# Substitutions at a nanobody's interface with a RelE/ParE toxin

The target was a type II toxin-antitoxin system RelE/ParE family toxin.

Target sequence: MFTVMLHVDVASELASLPPTVRAKMIRLIDKLKINATALREPDSKPLGAGLFEIRTMGTEPGRGLYVYQKGKTIYLLRVFIKKTQKTPKQEMMLAFERLEEMLNEQEN

Starting nanobody, numbered sequentially along its chain: QVQLVESGGGLVQAGGSLRLSCAASGFTISDANNAWFRRAPGKEREFVAAIIASYGTKFYTDSVKGRFTISRDHAKNTVSLQMNSLRPEDTAVYYCATESTTGTRLYWGQGTRVTVSA

A model of the two together, with the target as the first chain:
Amino acid sequence: MFTVMLHVDVASELASLPPTVRAKMIRLIDKLKINATALREPDSKPLGAGLFEIRTMGTEPGRGLYVYQKGKTIYLLRVFIKKTQKTPKQEMMLAFERLEEMLNEQEN
Amino acid sequence: QVQLVESGGGLVQAGGSLRLSCAASGFTISDANNAWFRRAPGKEREFVAAIIASYGTKFYTDSVKGRFTISRDHAKNTVSLQMNSLRPEDTAVYYCATESTTGTRLYWGQGTRVTVSA
């Protein structure tokens, strides 16, 4: 069992997803909680630098960026619909920024 | 006008070292998130290292962790990548990239070529 901790902005990102995409994303997050290491492509893909991507399928594909932490903990850093507004590399940089924020909150 | 100019690439034997530098103009490097990406022949551009503006936290792709160090120099307005224990698989064009905290796009340098011979 993994504890999934959400960056503060992720809750609103989930709420902003179209309902069918949100339901699929929540099911993938539940799979992370149960057994994150059992997820494989196409549901989860490594991005490098410790980042992983959960992926929903369909006409409006959703994405969730996450990392493993010590103590069977996962930080869920970013949730979005795949589109042209931000490139994958921009999403990776945002995820690193949010991870930095969560790591510095943990030190308190 | 935002500009990034990479330098320091070249030919080096395996086990050697190179230091890449990225000179920034039109903005302050320490106010931005900075990264290095690379593109090997026939492959897509991949993430190498990043340094995040607020706390200076560093992230590295697994294959370079312990060998490469990203750093920045506020006085010179540069980001650097110290590359030690180089391997032939590190052969690529290395790109400096910058994203402000408002985050609407990445700005890219022209790239500097690194060739690591066996």
């Amino acid at each position: 069992m993994f504890t999934v901790m959400l960056h503060v902005d992720v809750a609103s990102e989930l709420a902003s997803l179209p309902p069918t995409v949100r339901a699929k994303m929540i099911r993938l997050i539940d799979k992370l909680k149960i057994n994150a290491t059992a997820l494989r492509e196409p549901d989860s893909k490594p991005l490098g630098a410790g980042l992983f991507e959960i992926r929903t399928m369909g006409t409006e594909p959703g994405r969730g960026l996450y990392v493993y932490q010590k103590g069977k903990t996962i930080y869920l850093l970013r949730v979005f619909i795949k589109k042209t507004q931000k490139t994958p590399k921009q999403e990776m940089m945002l995820a690193f920024e949010r991870l930095e924020e969560m790591l510095n909150e943990q030190e308190n | 006008q935002v500009q990034l100019v990479e330098s320091g690439g070249g030919l080096v034997q395996a086990g050697g070292s190179l230091r890449l530098s990225c000179a920034a103009s039109g903005f302050t490097i320490s106010d931005a998130n900075n990264a290095w990406f690379r593109r090997a022949p026939g492959k897509e551009r991949e993430f190498v290292a990043a340094i995040i503006a607020s706390y200076g936290t560093k992230f590295y792709t697994d294959s370079v962790k312990g060998r490469f160090t990203i750093s920045r120099d506020h006085a010179k307005n540069t980001v650097s990548l110290q590359m030690n224990s180089l391997r032939p698989e590190d052969t690529a064009v290395y790109y400096c990239a910058t994203e402000s905290t408002t985050g609407t796009r990445l700005y890219w340098g022209q790239g500097t070529r690194v060739t690591v011979s066996a």

All structures and binding outcomes described here were predicted computationally, and none was measured.

## The CDR contacts along the target helix

The first step combined A35W in the nanobody's CDR1 with L106Y in CDR3. A35 had rested against target M93, and L106 against target K89 and Q90. By the model's reckoning, the variant was a far weaker binder than the starting design, which remained the baseline. No reliable complex emerged. Tryptophan may have overfilled the space beside M93, although neither substitution was tested alone.

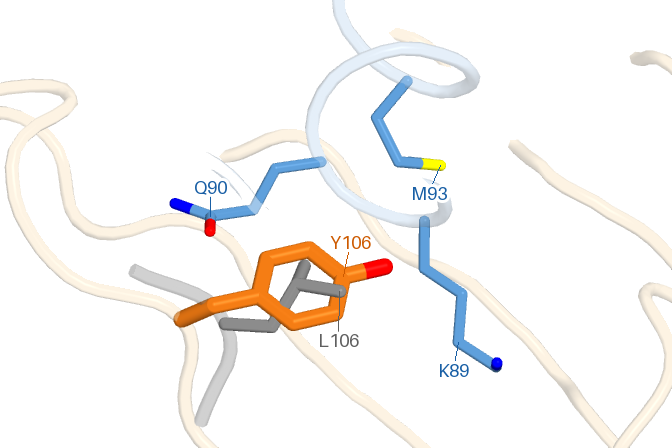
L106Y overlaid on the baseline pose near target K89, Q90 and M93, with the old side chain gray, the new one orange and target residues blue. These views use one predicted model apiece and draw its polar contacts as dashes; the description keeps to bonds found in a majority of the models.

The second step paired F59I with L106T. In CDR2, F59 had lain against target F96 and L99, while L106 met target K89 and Q90. The predicted verdict was a large loss, and the binder could not be placed with confidence. Both replacements were smaller, so a loss of nonpolar surface was a plausible cause.

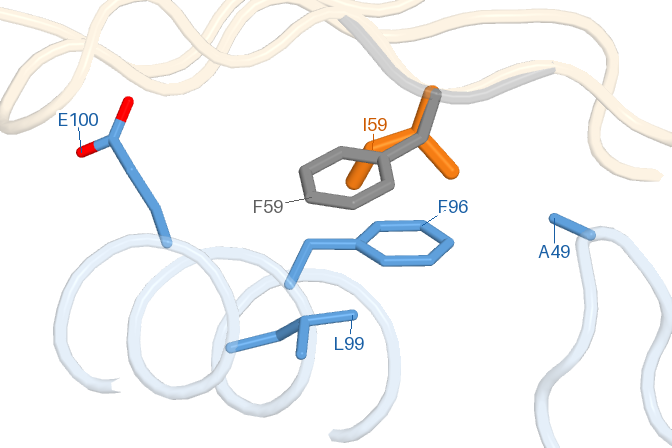
F59I overlaid on the baseline pose near target A49, F96 and L99.

Next came I52P and S54A in CDR2, where I52 had contacted target F96, E97 and E100, and S54 had grazed E100. The modelled hold on the target became much looser, with no dependable binding geometry. Proline restricts the backbone and lacks an amide hydrogen, so it may have distorted the loop.

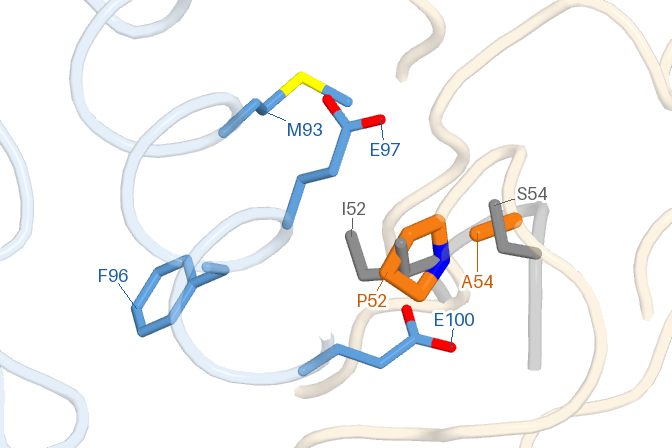
I52P and S54A beside target F96, E97 and E100.

The fourth step made Y55G, T57G, T101S and L106E. Y55 and T57 had hydrogen-bonded to target E100, with Y55 also reaching target N104. T101 had no steady partner, and L106 adjoined target K89 and Q90. The model judged this a far weaker binder and gave it no trustworthy placement. The glycines may have made CDR2 too flexible, but the four effects could not be separated.

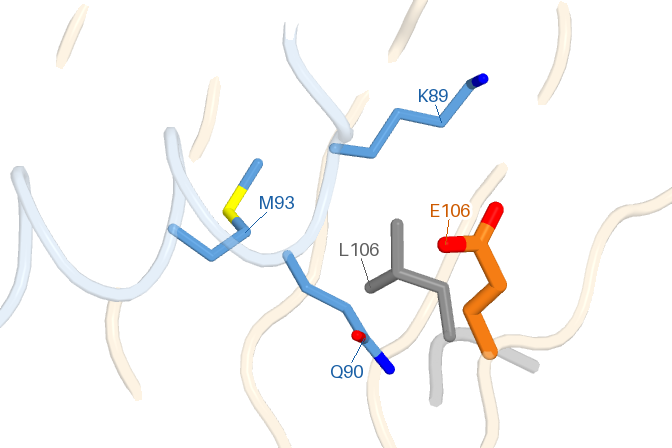
L106E beside target K89, Q90 and M93.

## CDR3 and the neighbouring loops

Still working from the starting design, the fifth step introduced E99F and T104L. Binder E99 had only brushed target Q90, M93 and L94, and T104 had made a backbone hydrogen bond to Q90. The computed verdict was a gain, and both substitutions entered the baseline.

F99 now sat firmly against all three of those target residues. L104 gave up the hydrogen bond and lightly touched target R78, Q90, E91 and L94. Elsewhere, binder N33 gained a hydrogen bond to target E97 and binder S54 a backbone bond to target E100, while binder R45 lost contact with target K89. Replacing a carboxylate with an aromatic ring beside methionine and leucine probably helped, although the gain belonged to the pair.

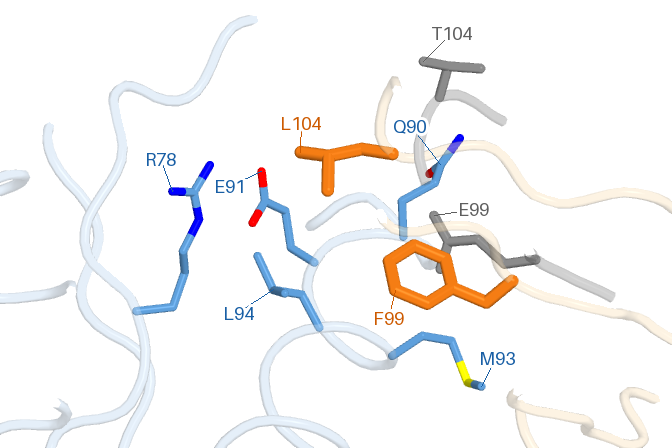
E99F and T104L among target R78, Q90, E91, M93 and L94.

The sixth step applied N33T, Y55G, T57G and T101S to this new baseline. N33 had bonded to target E97, Y55 and T57 to target E100, and T101 had skimmed target L94 and E97. The predicted hold was far looser, and no credible complex formed. Disturbing the partners of both glutamates at once may have been too costly.

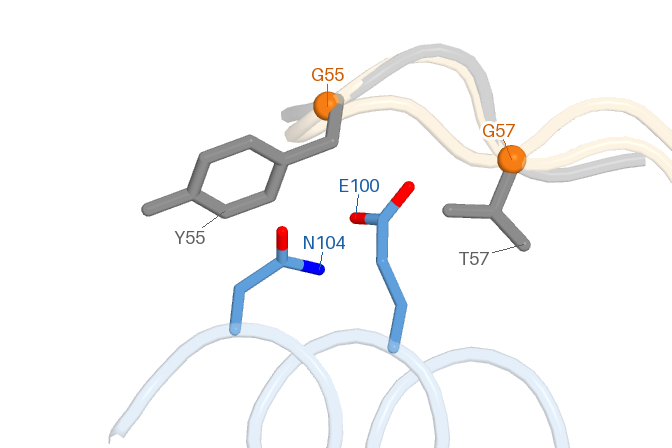
Y55G and T57G overlaid on the baseline pose near target E100 and N104.

N33D and F99Y followed, altering the hydrogen-bond partner of target E97 and the ring covering target Q90, M93 and L94. In the model's estimation, this variant bound far more weakly than the baseline, and its position was unresolved. Aspartate could have repelled E97, or the tyrosine hydroxyl could have been buried without a partner.

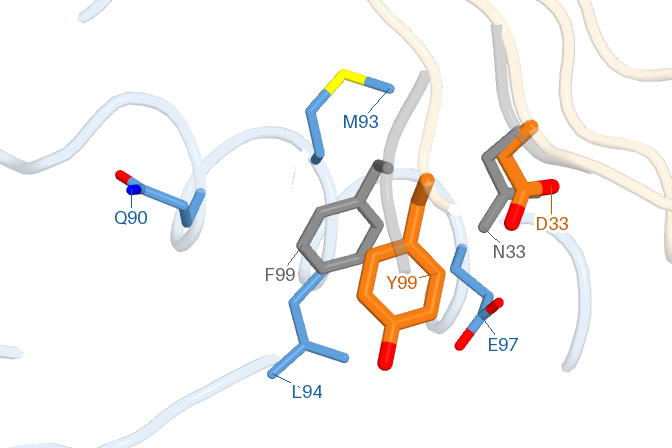
F99Y and N33D overlaid on the baseline pose near target Q90, M93, L94 and E97.

The eighth step comprised Y55G, T57G, K58T and F99Y. Y55 and T57 had held target E100, K58 had no consistent contact, and F99 had covered target Q90, M93 and L94. The calculation returned a large loss, without a reliable structure. The glycine pair and F99Y had each appeared in earlier losses, so either might have contributed.

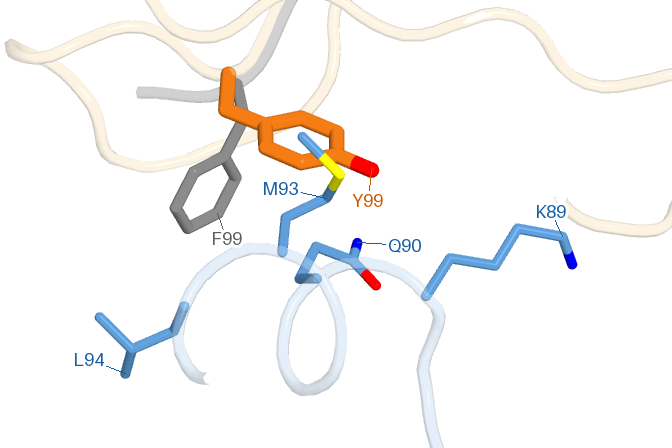
F99Y overlaid on the baseline pose near target Q90, M93 and L94.

T101Y was then tested alone, at a position that had made only glancing contact with target L94 and E97. The expected grip on the target was much looser, and no convincing pose remained. This suggested that position 101, despite its light contacts, had little room for a large ring.

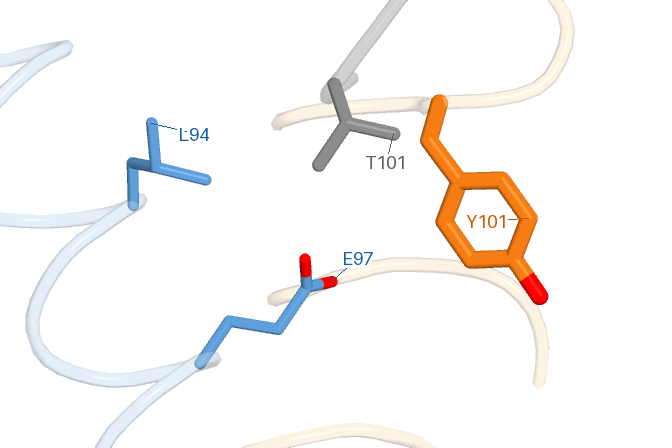
T101Y overlaid on the baseline pose near target L94 and E97.

The tenth step combined A35Q, I52L, F59I and F99H. A35 and F99 had shared target M93, while I52 and F59 had shared target F96. The variant was predicted to be a far weaker binder and could not be positioned reliably. Adding polarity around the methionine while reshaping the contacts to the phenylalanine probably spoiled the hydrophobic fit.

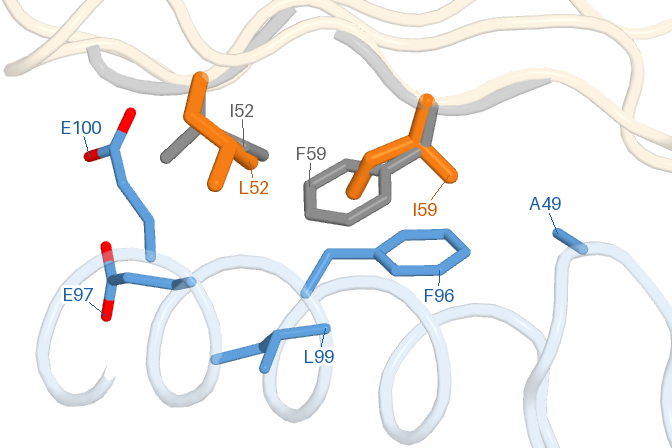
I52L and F59I overlaid on the baseline pose near target F96, E97, L99 and E100.

## The CDR2 rim and the surface around target M93

The eleventh step was S54K alone. The serine had formed a backbone hydrogen bond to target E100. The predicted verdict was a gain, and K54 was carried forward. The lysine only grazed E100 and the hydrogen bond disappeared, so the contacts did not explain the improvement. Longer-range attraction to this acidic stretch of helix was one possibility.

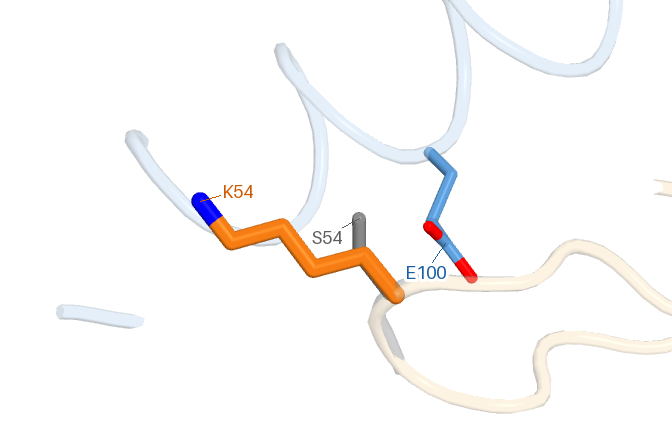
S54K beside target E100.

N34T next replaced a CDR1 residue that had scarcely reached target M93. The modelled hold was neither appreciably tighter nor looser, and the baseline kept N34. Threonine made the same marginal contact, consistent with a side chain that contributed little to the interface.

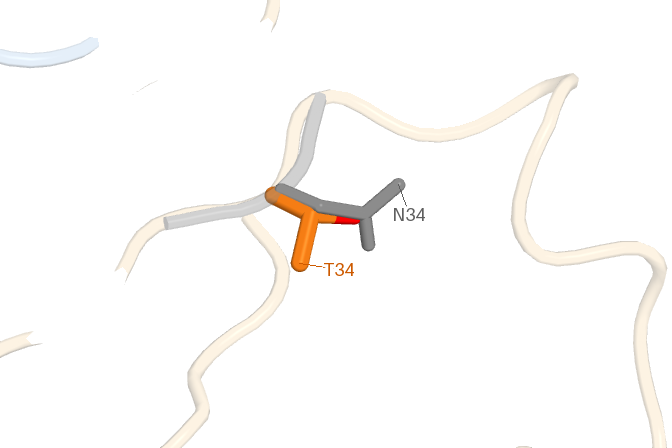
N34T, with no target residue near enough to be drawn.

The thirteenth step paired A50L with L106Y. Binder A50 had abutted target M93, and L106 target K89 and Q90. By the model's reckoning, the variant was far weaker than the baseline.

L50 reached target M93 and F96, and Y106 met target Q90 and M93. Binder T101 gained contact with target E97, but binder A35 lost M93, and framework F47 exchanged target M92 and F96 for M93. The larger side chains appeared to have made their contacts by displacing established ones.

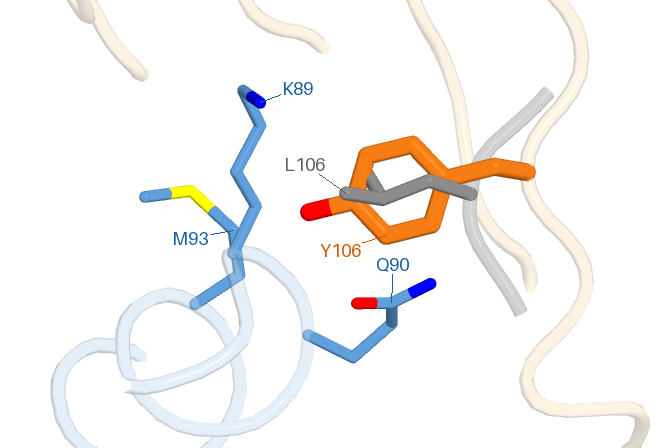
L106Y beside target K89, Q90 and M93.

## The loops facing target Q90, E97 and E100

The fourteenth step made A32R, N33S, T57S and S100D. Binder A32 and S100 had lacked steady contacts, whereas N33 had hydrogen-bonded to target E97 and T57 to target E100. The predicted hold tightened, and all four substitutions joined the baseline.

S33 kept the bond to E97 and also nestled against it, while S57 preserved the backbone and side-chain bonds to E100. Binder R32 and D100 found no steady target partner. Binder F99 and T101 gained contact with target E97, and L104 with target Q90. The smaller serines may have allowed a closer approach without sacrificing hydrogen bonds, although no substitution was isolated.

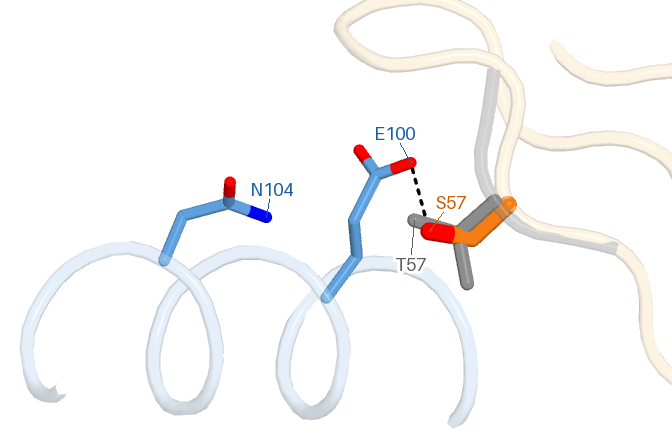
T57S beside target E100 and N104.

F99I and R105Q came next. F99 had by now spanned target Q90, M93, L94 and E97, while R105 had brushed Q90. The computed verdict was a loss.

I99 retained only Q90, and Q105 had no lasting contact. Binder T101 lost its hydrogen bond and packing with target E97, and L104 traded packing against target Q90 for a backbone bond. Isoleucine, though hydrophobic, probably lacked the reach of the phenyl ring.

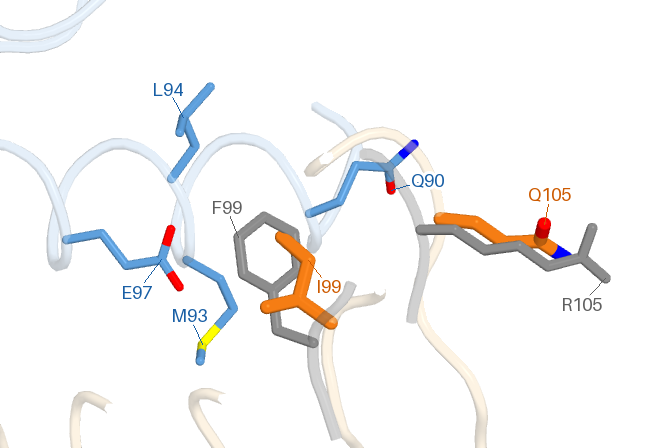
F99I and R105Q near target Q90, M93, L94 and E97.

The sixteenth step combined Y55G, T101S, L104Y and L106E. Y55 had engaged target E100 and N104, T101 target E97, L104 target Q90 and L94, and L106 target K89 and Q90. The model rated the variant a weaker binder than the baseline.

G55 and Y104 made only backbone bonds, to target E100 and Q90 respectively, and the contacts of S101 and E106 were faint. Binder F99 gained target K89 but lost L94 and E97, and binder S33 no longer pressed against E97. Backbone bonds apparently could not make up for the lost packing.

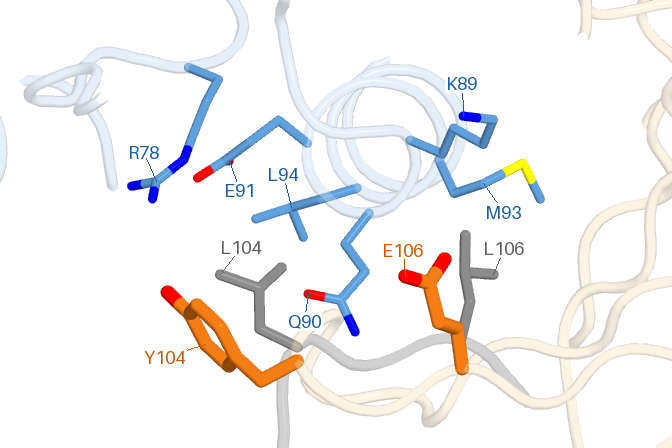
L104Y and L106E near target K89, Q90, M93 and L94.

S33Y then replaced the serine that had bonded to and rested against target E97. The predicted verdict was a large loss, with no well-defined complex. Since both asparagine and serine had been accommodated here, tyrosine was probably too bulky to place its hydroxyl usefully.

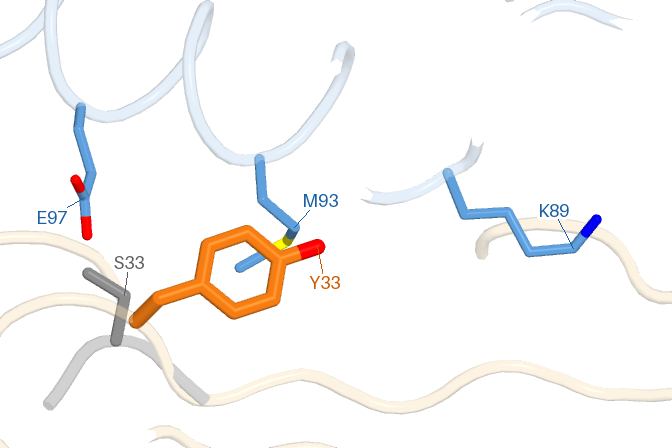
S33Y overlaid on the baseline pose near target K89, M93 and E97.

The eighteenth step made N34D, Y55G, L104G and L106E. N34 had skimmed target M93, Y55 had met target E100 and N104, and the leucines had together covered target K89, Q90 and L94. The modelled hold became far looser.

D34 remained marginal, and the glycines made only backbone bonds. E106 hydrogen-bonded to target T87 and still touched Q90, while binder T101 gained target M93 and L94. Binder F99 again exchanged target L94 and E97 for K89, and binder S33 lost its packing with E97. The new contacts seemingly did not offset the removal of the tyrosine and leucine side chains.

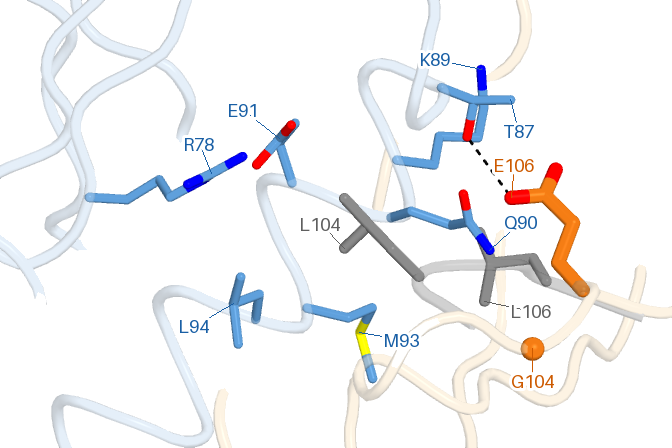
L106E and L104G near target T87, K89, Q90 and L94.

## The interface as a whole

The best design came from the fourteenth step and was predicted to bind far better than the start. It carried A32R, N33S, S54K, T57S, E99F, S100D and T104L.

Final sequence: QVQLVESGGGLVQAGGSLRLSCAASGFTISDRSNAWFRRAPGKEREFVAAIIAKYGSKFYTDSVKGRFTISRDHAKNTVSLQMNSLRPEDTAVYYCATFDTTGLRLYWGQGTRVTVSA

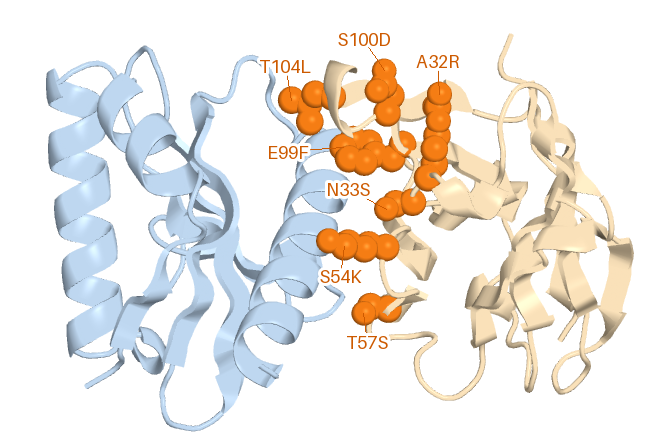
The final complex, with the target pale blue, the binder pale orange and side chains that differ from the start as orange spheres.

The predictions favoured a close hydrophobic fit along the target's helical surface. Phenylalanine at binder position 99 covered target Q90, M93, L94 and E97, supported by leucines at 104 and 106, while alanines at 35 and 50 left room for M93. Binder F47, I52 and F59 surrounded target F96. Framework F37, R45 and W108, which were never varied, met target K89.

For the target's glutamates, the predictions favoured small hydrogen-bonding side chains: binder S33 and T101 at target E97, and binder S57 with the CDR2 backbone at target E100. Binder Y55 added packing beside that glutamate, and lysine was preferred to serine at 54.

They disfavoured tyrosine at binder positions 33 and 101 most clearly, since each was tested alone. On the less direct evidence of combined substitutions, they also argued against bulk at 35 or 50, proline or added glycines in CDR2, aspartate at 33, and the replacements tried for F59, F99 and L106.